The target is a glyoxalase from Bacteroidota, possibly a single domain of it.

Target sequence: MNDRPNDLLRIRPEIKKTKQFDSMSTEERFQNETLRPILKLQNPLLIAVFQRYIEMRKDVFFGLSVTKKLEYIEAALIKDQKFNNTIKGMVVGHFTISEYNAYTTNASALNKRIMTMVVKRIKDQVHLFEKSEKQAVISA

Starting antibody Fv, with heavy (H:) and light (L:) chains each numbered sequentially: VH: QVQLVESGGGVVQPGRSLRLSCAASGFTVSDYFMHWVRQTPDRGLEWVAIILSVGGNKFYADSVKGRFTISRDNYKNTLYLQMNSLRAEDTAVYFCARAEFFDPFTSAMVYWGQGTLVTVSS VL: DIQMTQSPSTLSASVGDRVTITCRASQSVSDMLAWYQQKPGKAPKLLIYKASSLHTGVPSRFSGSGSGTEFTLTISGLQPDDFVTYYCLQSFDTNTFGQGTKVEIK

Co-folded model of the target and the binder:
Amino acid sequence: MNDRPNDLLRIRPEIKKTKQFDSMSTEERFQNETLRPILKLQNPLLIAVFQRYIEMRKDVFFGLSVTKKLEYIEAALIKDQKFNNTIKGMVVGHFTISEYNAYTTNASALNKRIMTMVVKRIKDQVHLFEKSEKQAVISA
Amino acid sequence: QVQLVESGGGVVQPGRSLRLSCAASGFTVSDYFMHWVRQTPDRGLEWVAIILSVGGNKFYADSVKGRFTISRDNYKNTLYLQMNSLRAEDTAVYFCARAEFFDPFTSAMVYWGQGTLVTVSS
Amino acid sequence: DIQMTQSPSTLSASVGDRVTITCRASQSVSDMLAWYQQKPGKAPKLLIYKASSLHTGVPSRFSGSGSGTEFTLTISGLQPDDFVTYYCLQSFDTNTFGQGTKVEIK
Repeated sequence: MNDRPNDLLRIRPEIKKTKQFDSMSTEERFQNETLRPILKLQNPLLIAVFQRYIEMRKDVFFGLSVTKKLEYIEAALIKDQKFNNTIKGMVVGHFTISEYNAYTTNASALNKRIMTMVVKRIKDQVHLFEKSEKQAVISA
Repeated sequence: QVQLVESGGGVVQPGRSLRLSCAASGFTVSDYFMHWVRQTPDRGLEWVAIILSVGGNKFYADSVKGRFTISRDNYKNTLYLQMNSLRAEDTAVYFCARAEFFDPFTSAMVYWGQGTLVTVSS
Repeated sequence: DIQMTQSPSTLSASVGDRVTITCRASQSVSDMLAWYQQKPGKAPKLLIYKASSLHTGVPSRFSGSGSGTEFTLTISGLQPDDFVTYYCLQSFDTNTFGQGTKVEIK
């Protein structure tokens, strides 16, 4: 039998700063119990997706100063609406239905929180984005 | 309508401190890259500092690094420039500016305030 | 910091003239160069971004070219309002303005 809710919860990594107290706000609880585990789980895919994003844009990112790389990361994730929606879908796609129902009661604020957390995560890992050794092997 | 209004300029002695404010309306200050730029008649425009939107990364011109701090207060929707250890060469009209993005690797300052004068003299 | 050298410092011309202003960078700044216009007592106004892209609302008599270390702003057919000061700005690593070019009526 497919048990999507329990399977999704089972694959999520443990988060050290997750001692939960009933005094937490609903939004803080959702961030700590749902968003942080999903973002940690999705981290390798987020890196791969951003790597491809910058490679498909003529490798301009790789020649930028660190200052400009950080500016680029914000613009790509926040201002490119198609890419923003792709990244949000990668996170929301890991919600249980119960989590999705909770999310919809405050979707605008939680969408902003998701993207803020993703931007900070990608910026913290900016050193990982090096020009691929893989050449433009897909030629006609 | 986007508006930026600088304040806090004035006359101050060398070695003293001053804090400039840039009140923003028509947008949320933390959603954009925000800059400080200064100008003197003899040196023209000089970029001073930037604060990025998410995470608040800050960068400074070498001439002010270690003395000036850019910051913002999202509740008051206001950008700040804390200027410490002021020198005569810091005398300038100070502008705040909001960047606009044209693509992920291209931004430029499009919206500017009218400036506030800082005079550093004995 | 990247140094930007702008020339000439002052340029005398007449209405209708074609003029060219040059900026040189101490190292490559790719195409990350903007041109600004500033009228006396006013804030700078963006003319050109990304070396050659005309900002919305800027008259087509303004054009930009160049990449790497050498850039030009060209004004074809100077108008009375164009006798003001122009600055280039590199944004490749932090930001650095050129020292400005004042366009004066001959």

Every structure here, and every gain, loss or lack of change, is computed rather than measured.

The first candidate pairs H:F101L in CDR-H3 with L:F92L in CDR-L3. H:Phe101 rests against the target's Ala75, while L:Phe92 covers Gly63 and hydrogen-bonds to Ser65 through its backbone (unprefixed residues are always the target's). Under these mutations, the interface is predicted to become neither stronger nor weaker, so the starting design remains the reference, the best so far. H:Leu101 reaches Ala75 and Lys79, and L:Leu92 loses Gly63 but keeps the backbone bond. Neither ring seems essential.

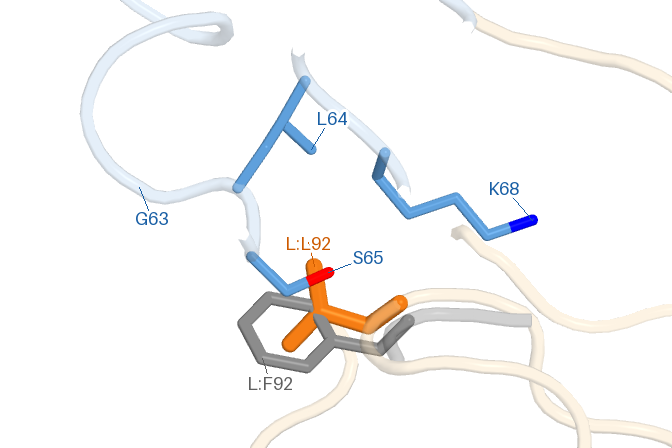
L:F92L near Gly63, Leu64 and Ser65, with the old side chain gray, the new one orange and target residues blue. These views use one predicted model apiece and draw its polar contacts as dashes; some don't hold up in repeat predictions, and the text doesn't count them.

H:N57Y replaces a CDR-H2 asparagine that hydrogen-bonds to Lys123. The sequence containing it is predicted to bind much more loosely and is set aside. The antibody can no longer be placed reliably on the target, perhaps because a bulky ring does not fit where the small amide meets the lysine.

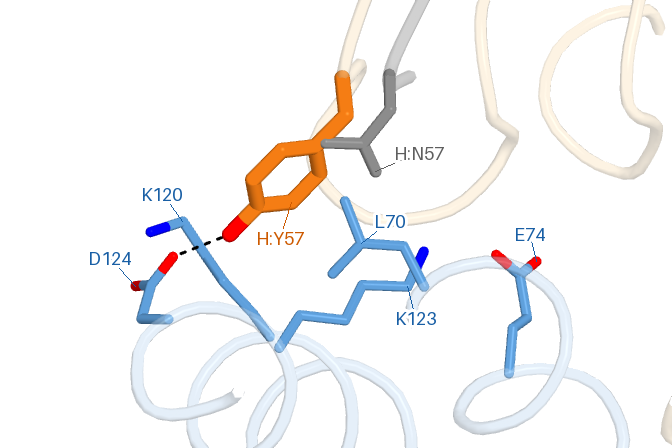
H:N57Y with Leu70, Glu74 and Lys123.

Next come H:V54D and H:F59W, both in CDR-H2. H:Val54 nestles against Glu74, Thr116 and Val119, its backbone bonding to Glu74 and Lys123, and H:Phe59 lies on Thr67. In this variant, predicted recognition of the target is poorer, and the reference stands. The binding geometry is uncertain. A carboxylate in a partly nonpolar site beside Glu74 could be costly, but the larger tryptophan may also contribute.

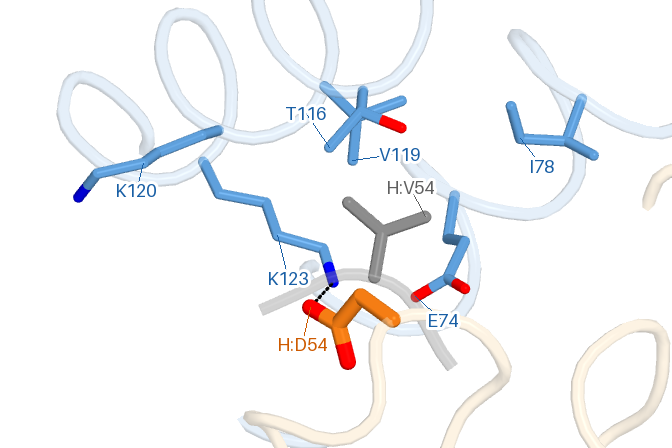
H:V54D among Glu74, Thr116, Val119 and Lys123.

H:S53E alters a CDR-H2 serine that hydrogen-bonds to Glu74 through both backbone and hydroxyl. Under this mutation, the modelled interface becomes far weaker, and it is dropped. No trustworthy arrangement emerges. Glutamate probably fails by removing a compact hydrogen-bond donor and pushing a longer, negative side chain toward another acid.

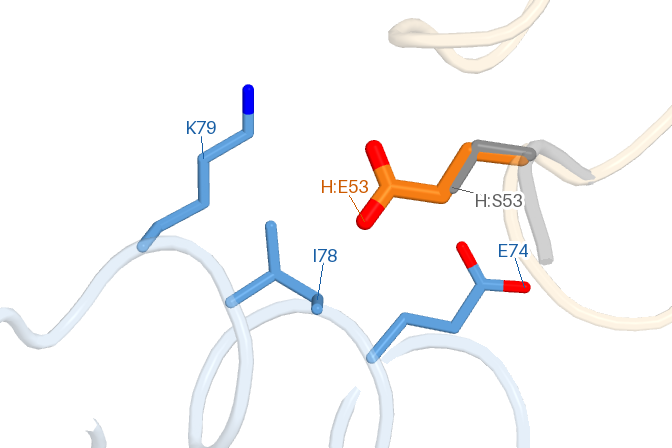
H:S53E, laid onto the earlier design's pose, with Glu74, Ile78 and Lys79.

The next candidate combines H:G55F, H:F59A and H:P104L. H:Gly55 in CDR-H2 only grazes Lys120, H:Phe59 contacts Thr67, and H:Pro104 in CDR-H3 leans on Tyr72. This sequence is expected to bind much more loosely and is discarded. Without a dependable model of the complex, the added bulk, the lost ring and the loss of proline's rigidity all remain possible causes.

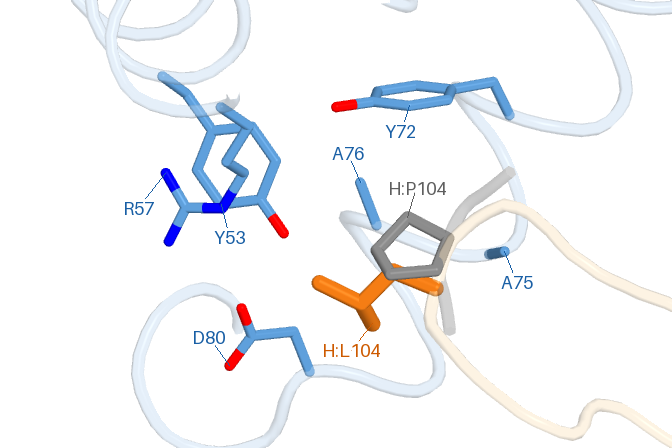
H:P104L near Tyr53, Tyr72, Ala75 and Ala76.

H:F33Y, H:L52R and H:F59S change residues that line one target helix: H:Phe33 in CDR-H1 meets Glu71 and Glu74, H:Leu52 in CDR-H2 meets Leu70 and Glu71, and H:Phe59 meets Thr67. In this variant, computed recognition is far poorer, so none is kept. Its position on the target is unresolved. All three become more polar, which may spoil a surface that uses hydrophobic contact even beside glutamates.

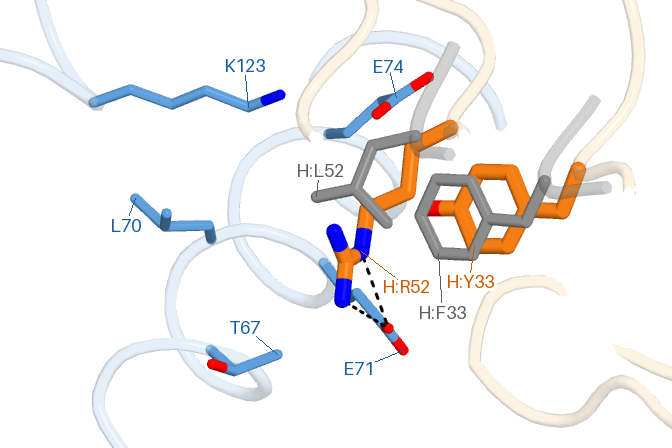
H:L52R and H:F33Y facing Leu70, Glu71 and Glu74.

H:S53Y comes with L:S91T. The heavy-chain serine bonds to Glu74, and the CDR-L3 serine bonds through its backbone to Lys68. Under this pair, the predicted interface becomes much weaker, and the reference is unchanged. There is no credible pose to inspect. Crowding by tyrosine would agree with the glutamate result at H:53, though the threonine cannot be cleared.

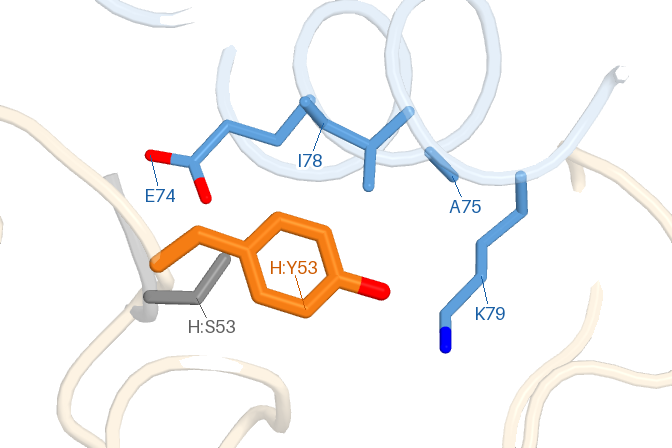
H:S53Y beside Glu74, Ile78 and Lys79.

H:F101M, on its own, swaps the ring that touches Ala75. The sequence containing it is predicted to bind about as tightly as the reference and is not adopted. Like leucine, methionine contacts Ala75 and Lys79, and H:Phe59 picks up Leu70. The site appears to accept nonpolar side chains of different shapes.

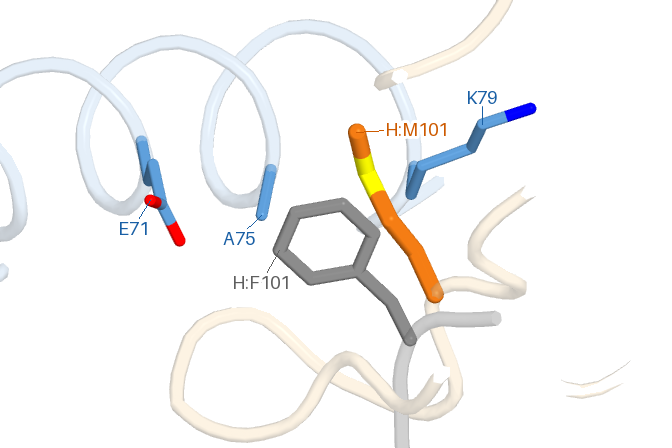
H:F101M with Glu71, Ala75 and Lys79.

H:N57D returns to the asparagine that hydrogen-bonds to Lys123. In this variant, predicted recognition is better, and it becomes the reference. Aspartate has nearly the same shape but forms a salt bridge with Lys123. That attraction apparently outweighs both the nearby negative charge of Glu74 and a lost contact between H:Phe105 and Val60.

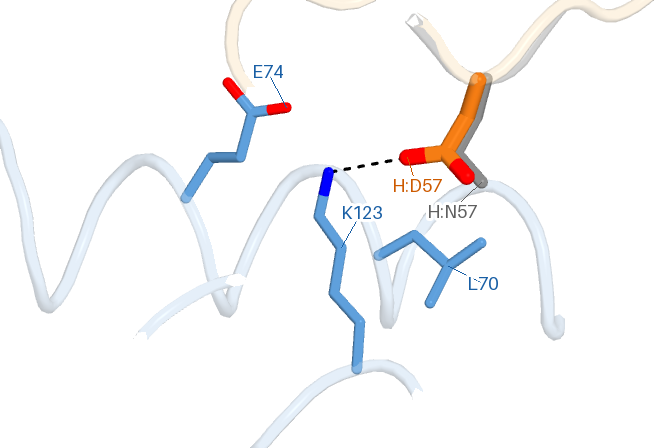
H:N57D with Leu70, Glu74 and Lys123.

H:D57T then replaces that salt-bridging aspartate. Under this mutation, the interface is computed to become weaker, so aspartate stays. Threonine still hydrogen-bonds to Lys123, and H:Leu52 gains contact with Glu74. A neutral partner for the lysine seems worth less than a compact, charged one.

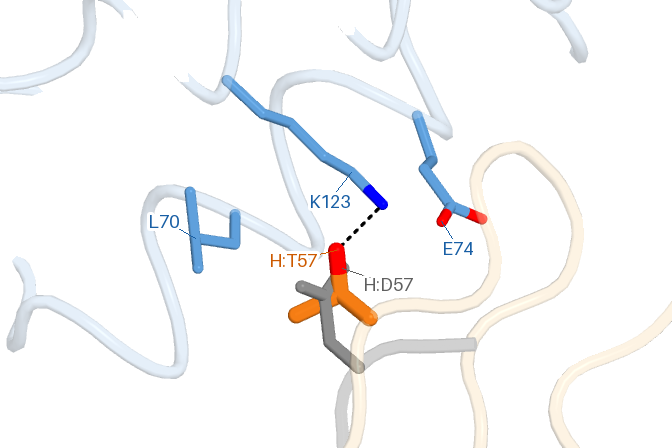
H:D57T with Leu70, Glu74 and Lys123.

H:L52V, H:S53R and H:P104T follow together. In the current reference, H:Leu52 touches Leu70 and Glu71, H:Ser53 bonds to Glu74, and H:Pro104 sits against Ala75. This sequence is predicted to bind far more loosely and is not carried forward. Its placement is unreliable. Arginine might seem a natural partner for Glu74, but may be too long here; the other two mutations could also be responsible.

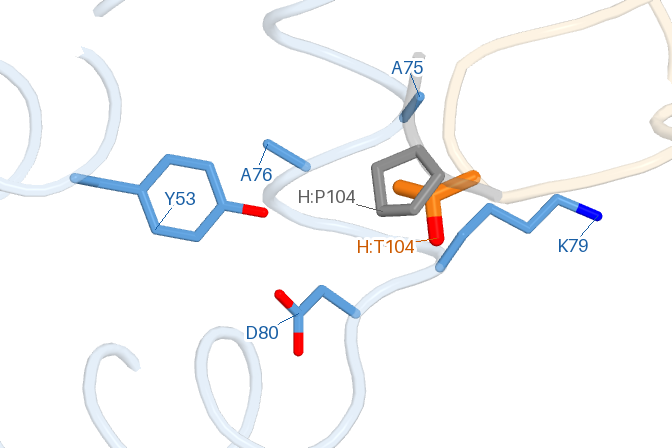
H:P104T near Tyr53, Ala75 and Ala76.

Another candidate joins H:G55L, H:F105Y and L:N95D. H:Gly55 just brushes Lys120, H:Phe105 in CDR-H3 contacts Arg57 and Tyr72, and L:Asn95 in CDR-L3 has no lasting partner. In this variant, modelled recognition is better, and all three enter the reference.

H:Leu55 lies across Val119, Lys120 and Lys123 and makes a backbone bond to Glu74; the long hydrocarbon stems of lysines can serve as a surface for leucine. H:Tyr105 touches Val60 and Tyr72, and L:Asp95 forms a salt bridge with Lys68 despite nearby Glu71. Meanwhile, H:Asp31 loses its salt bridge to Lys112, and H:Val54 loses hold of Val119 and Lys123. The added packing and new charge pair plausibly help, but their shares are unknown.

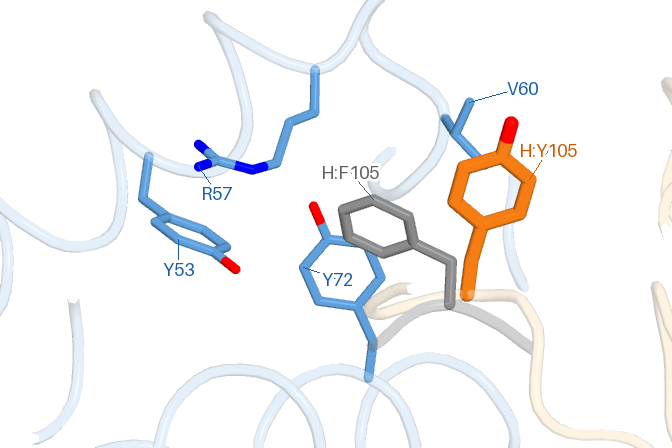
H:F105Y among Arg57, Val60 and Tyr72.

L:D95W exchanges the aspartate paired with Lys68. Under this mutation, the predicted interface becomes weaker, and aspartate is retained. Tryptophan rests against Thr67 and Lys68, while H:Leu55 loses Val119 and its backbone bond to Glu74. The ring's contact evidently does not make up for the salt bridge, which suggests that charge matters at L:95.

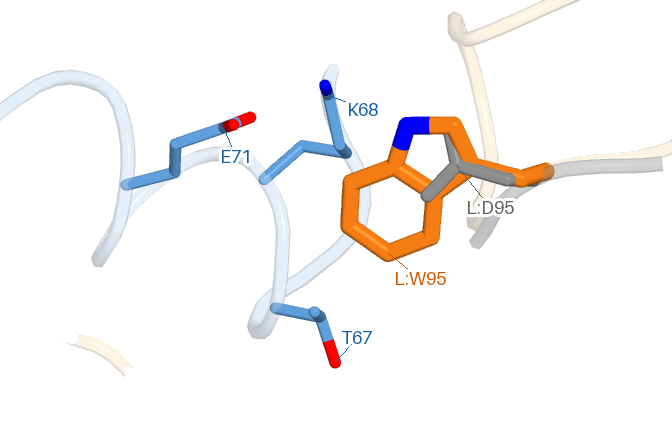
L:D95W with Thr67, Lys68 and Glu71.

H:D31K, L:S91Q and L:F92S arrive together. H:Asp31 in CDR-H1 now bonds through its backbone to Lys79, L:Ser91 does likewise to Lys68, and L:Phe92 covers Gly63 and Leu64. This sequence is expected to bind with about unchanged tightness, so the reference holds. H:Lys31 keeps the backbone bond, which may explain why reversing the charge is tolerated. L:Gln91 only skims Leu64 and Lys68, but L:Ser92 hydrogen-bonds to the backbone of Gly63 and Ser65. Gains and losses may cancel.

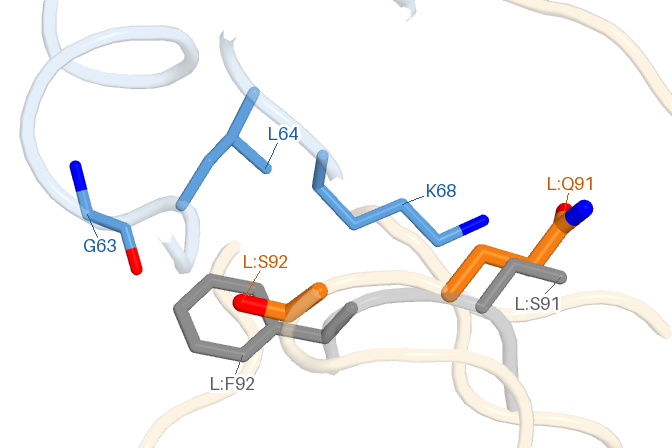
L:F92S and L:S91Q near Gly63, Leu64 and Lys68.

The next set is H:L52N, H:S53D and L:D93Y. H:Leu52 presses against Glu71 and Glu74, H:Ser53 bonds to Glu74, and L:Asp93 in CDR-L3 touches and hydrogen-bonds to Ser65. In this variant, predicted recognition is far poorer, and the set is rejected. H:Asn52 and L:Tyr93 make only glancing contacts. H:Asp53 gains a salt bridge with Lys79, but trades its bonds to Glu74 for like-charge repulsion. One new charge pair probably cannot repay these combined losses.

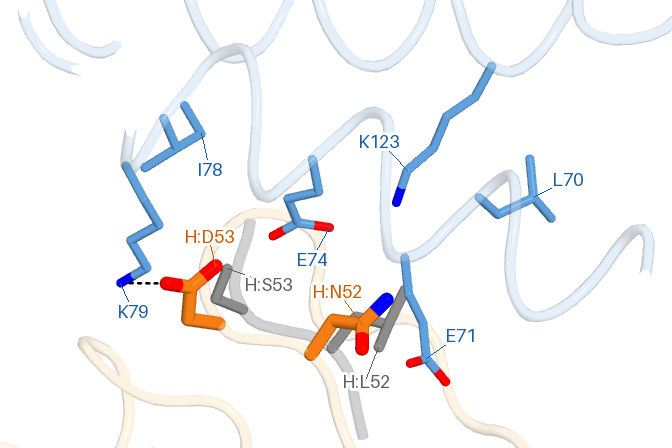
H:L52N and H:S53D with Glu71, Glu74 and Lys79.

H:F101I and H:Y105A change two CDR-H3 aromatics, the first touching Ala75 and Lys79, the second Val60 and Tyr72. Under these mutations, the interface is predicted to become stronger, and this is the new reference. H:Ile101 keeps both partners, while H:Ala105 keeps only Tyr72. H:Val54 regains Val119, and H:Leu55 loses its backbone bond to Glu74. Smaller side chains might let the loop settle more easily, but the contacts do not clearly explain the gain or assign it to either mutation.

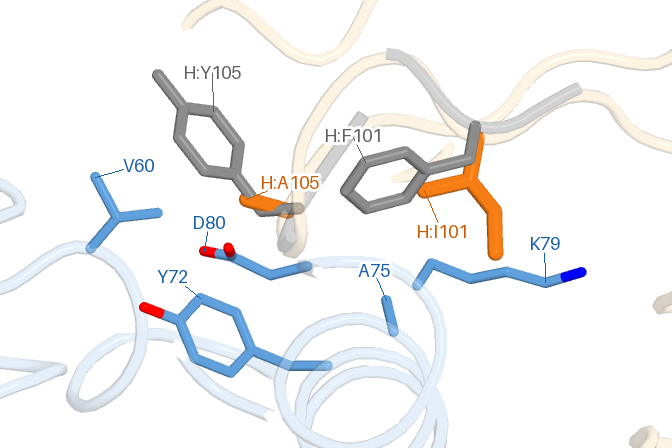
H:F101I and H:Y105A with Val60, Tyr72, Ala75 and Lys79.

That design is the best overall. It carries H:G55L, H:N57D, H:F101I, H:F105A and L:N95D, has a confidently modelled interface, and is predicted to bind far better than the start.

Final sequence: VH: QVQLVESGGGVVQPGRSLRLSCAASGFTVSDYFMHWVRQTPDRGLEWVAIILSVLGDKFYADSVKGRFTISRDNYKNTLYLQMNSLRAEDTAVYFCARAEIFDPATSAMVYWGQGTLVTVSS VL: DIQMTQSPSTLSASVGDRVTITCRASQSVSDMLAWYQQKPGKAPKLLIYKASSLHTGVPSRFSGSGSGTEFTLTISGLQPDDFVTYYCLQSFDTDTFGQGTKVEIK

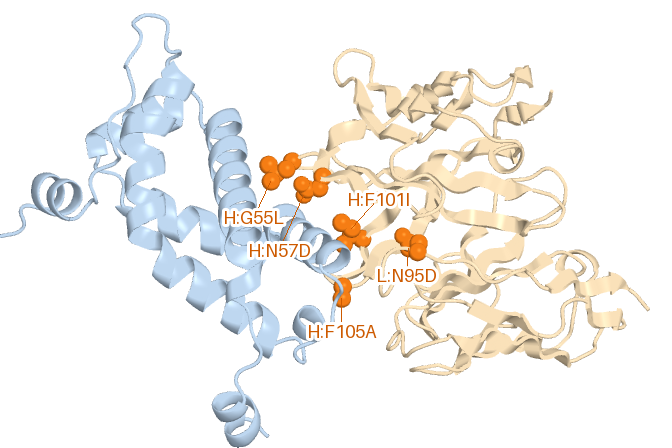
The whole final complex, with the target pale blue, the binder pale orange and side chains that differ from the start as orange spheres.

On this largely helical target surface, the predictions favor a binder anchored by CDR-H2 around Glu74. They favor keeping the small hydrogen-bonding serine at H:53, since every candidate that replaces it does far worse, although only glutamate is tried alone. Around it, they favor hydrophobic residues: H:Phe33, H:Leu52 and H:Phe59 along the helix from Thr67 to Glu74, and H:Val54 and H:Leu55 against Val119 and its neighbors. The evidence for these comes from combined mutations.

The clearest single-position preferences are for short acids facing lysines, H:Asp57 at Lys123 and L:Asp95 at Lys68. In CDR-H3, the predictions favor keeping H:Pro104 against Tyr53, Tyr72 and Ala76, flanked by a nonpolar residue at H:101 and as little as alanine at H:105; neither flank needs a ring. H:31 and L:92 appear more forgiving. The predictions argue against bulky or acidic replacements for H:Ser53, polar substitutions in the hydrophobic residues around it, and large aromatics at H:57 or L:95.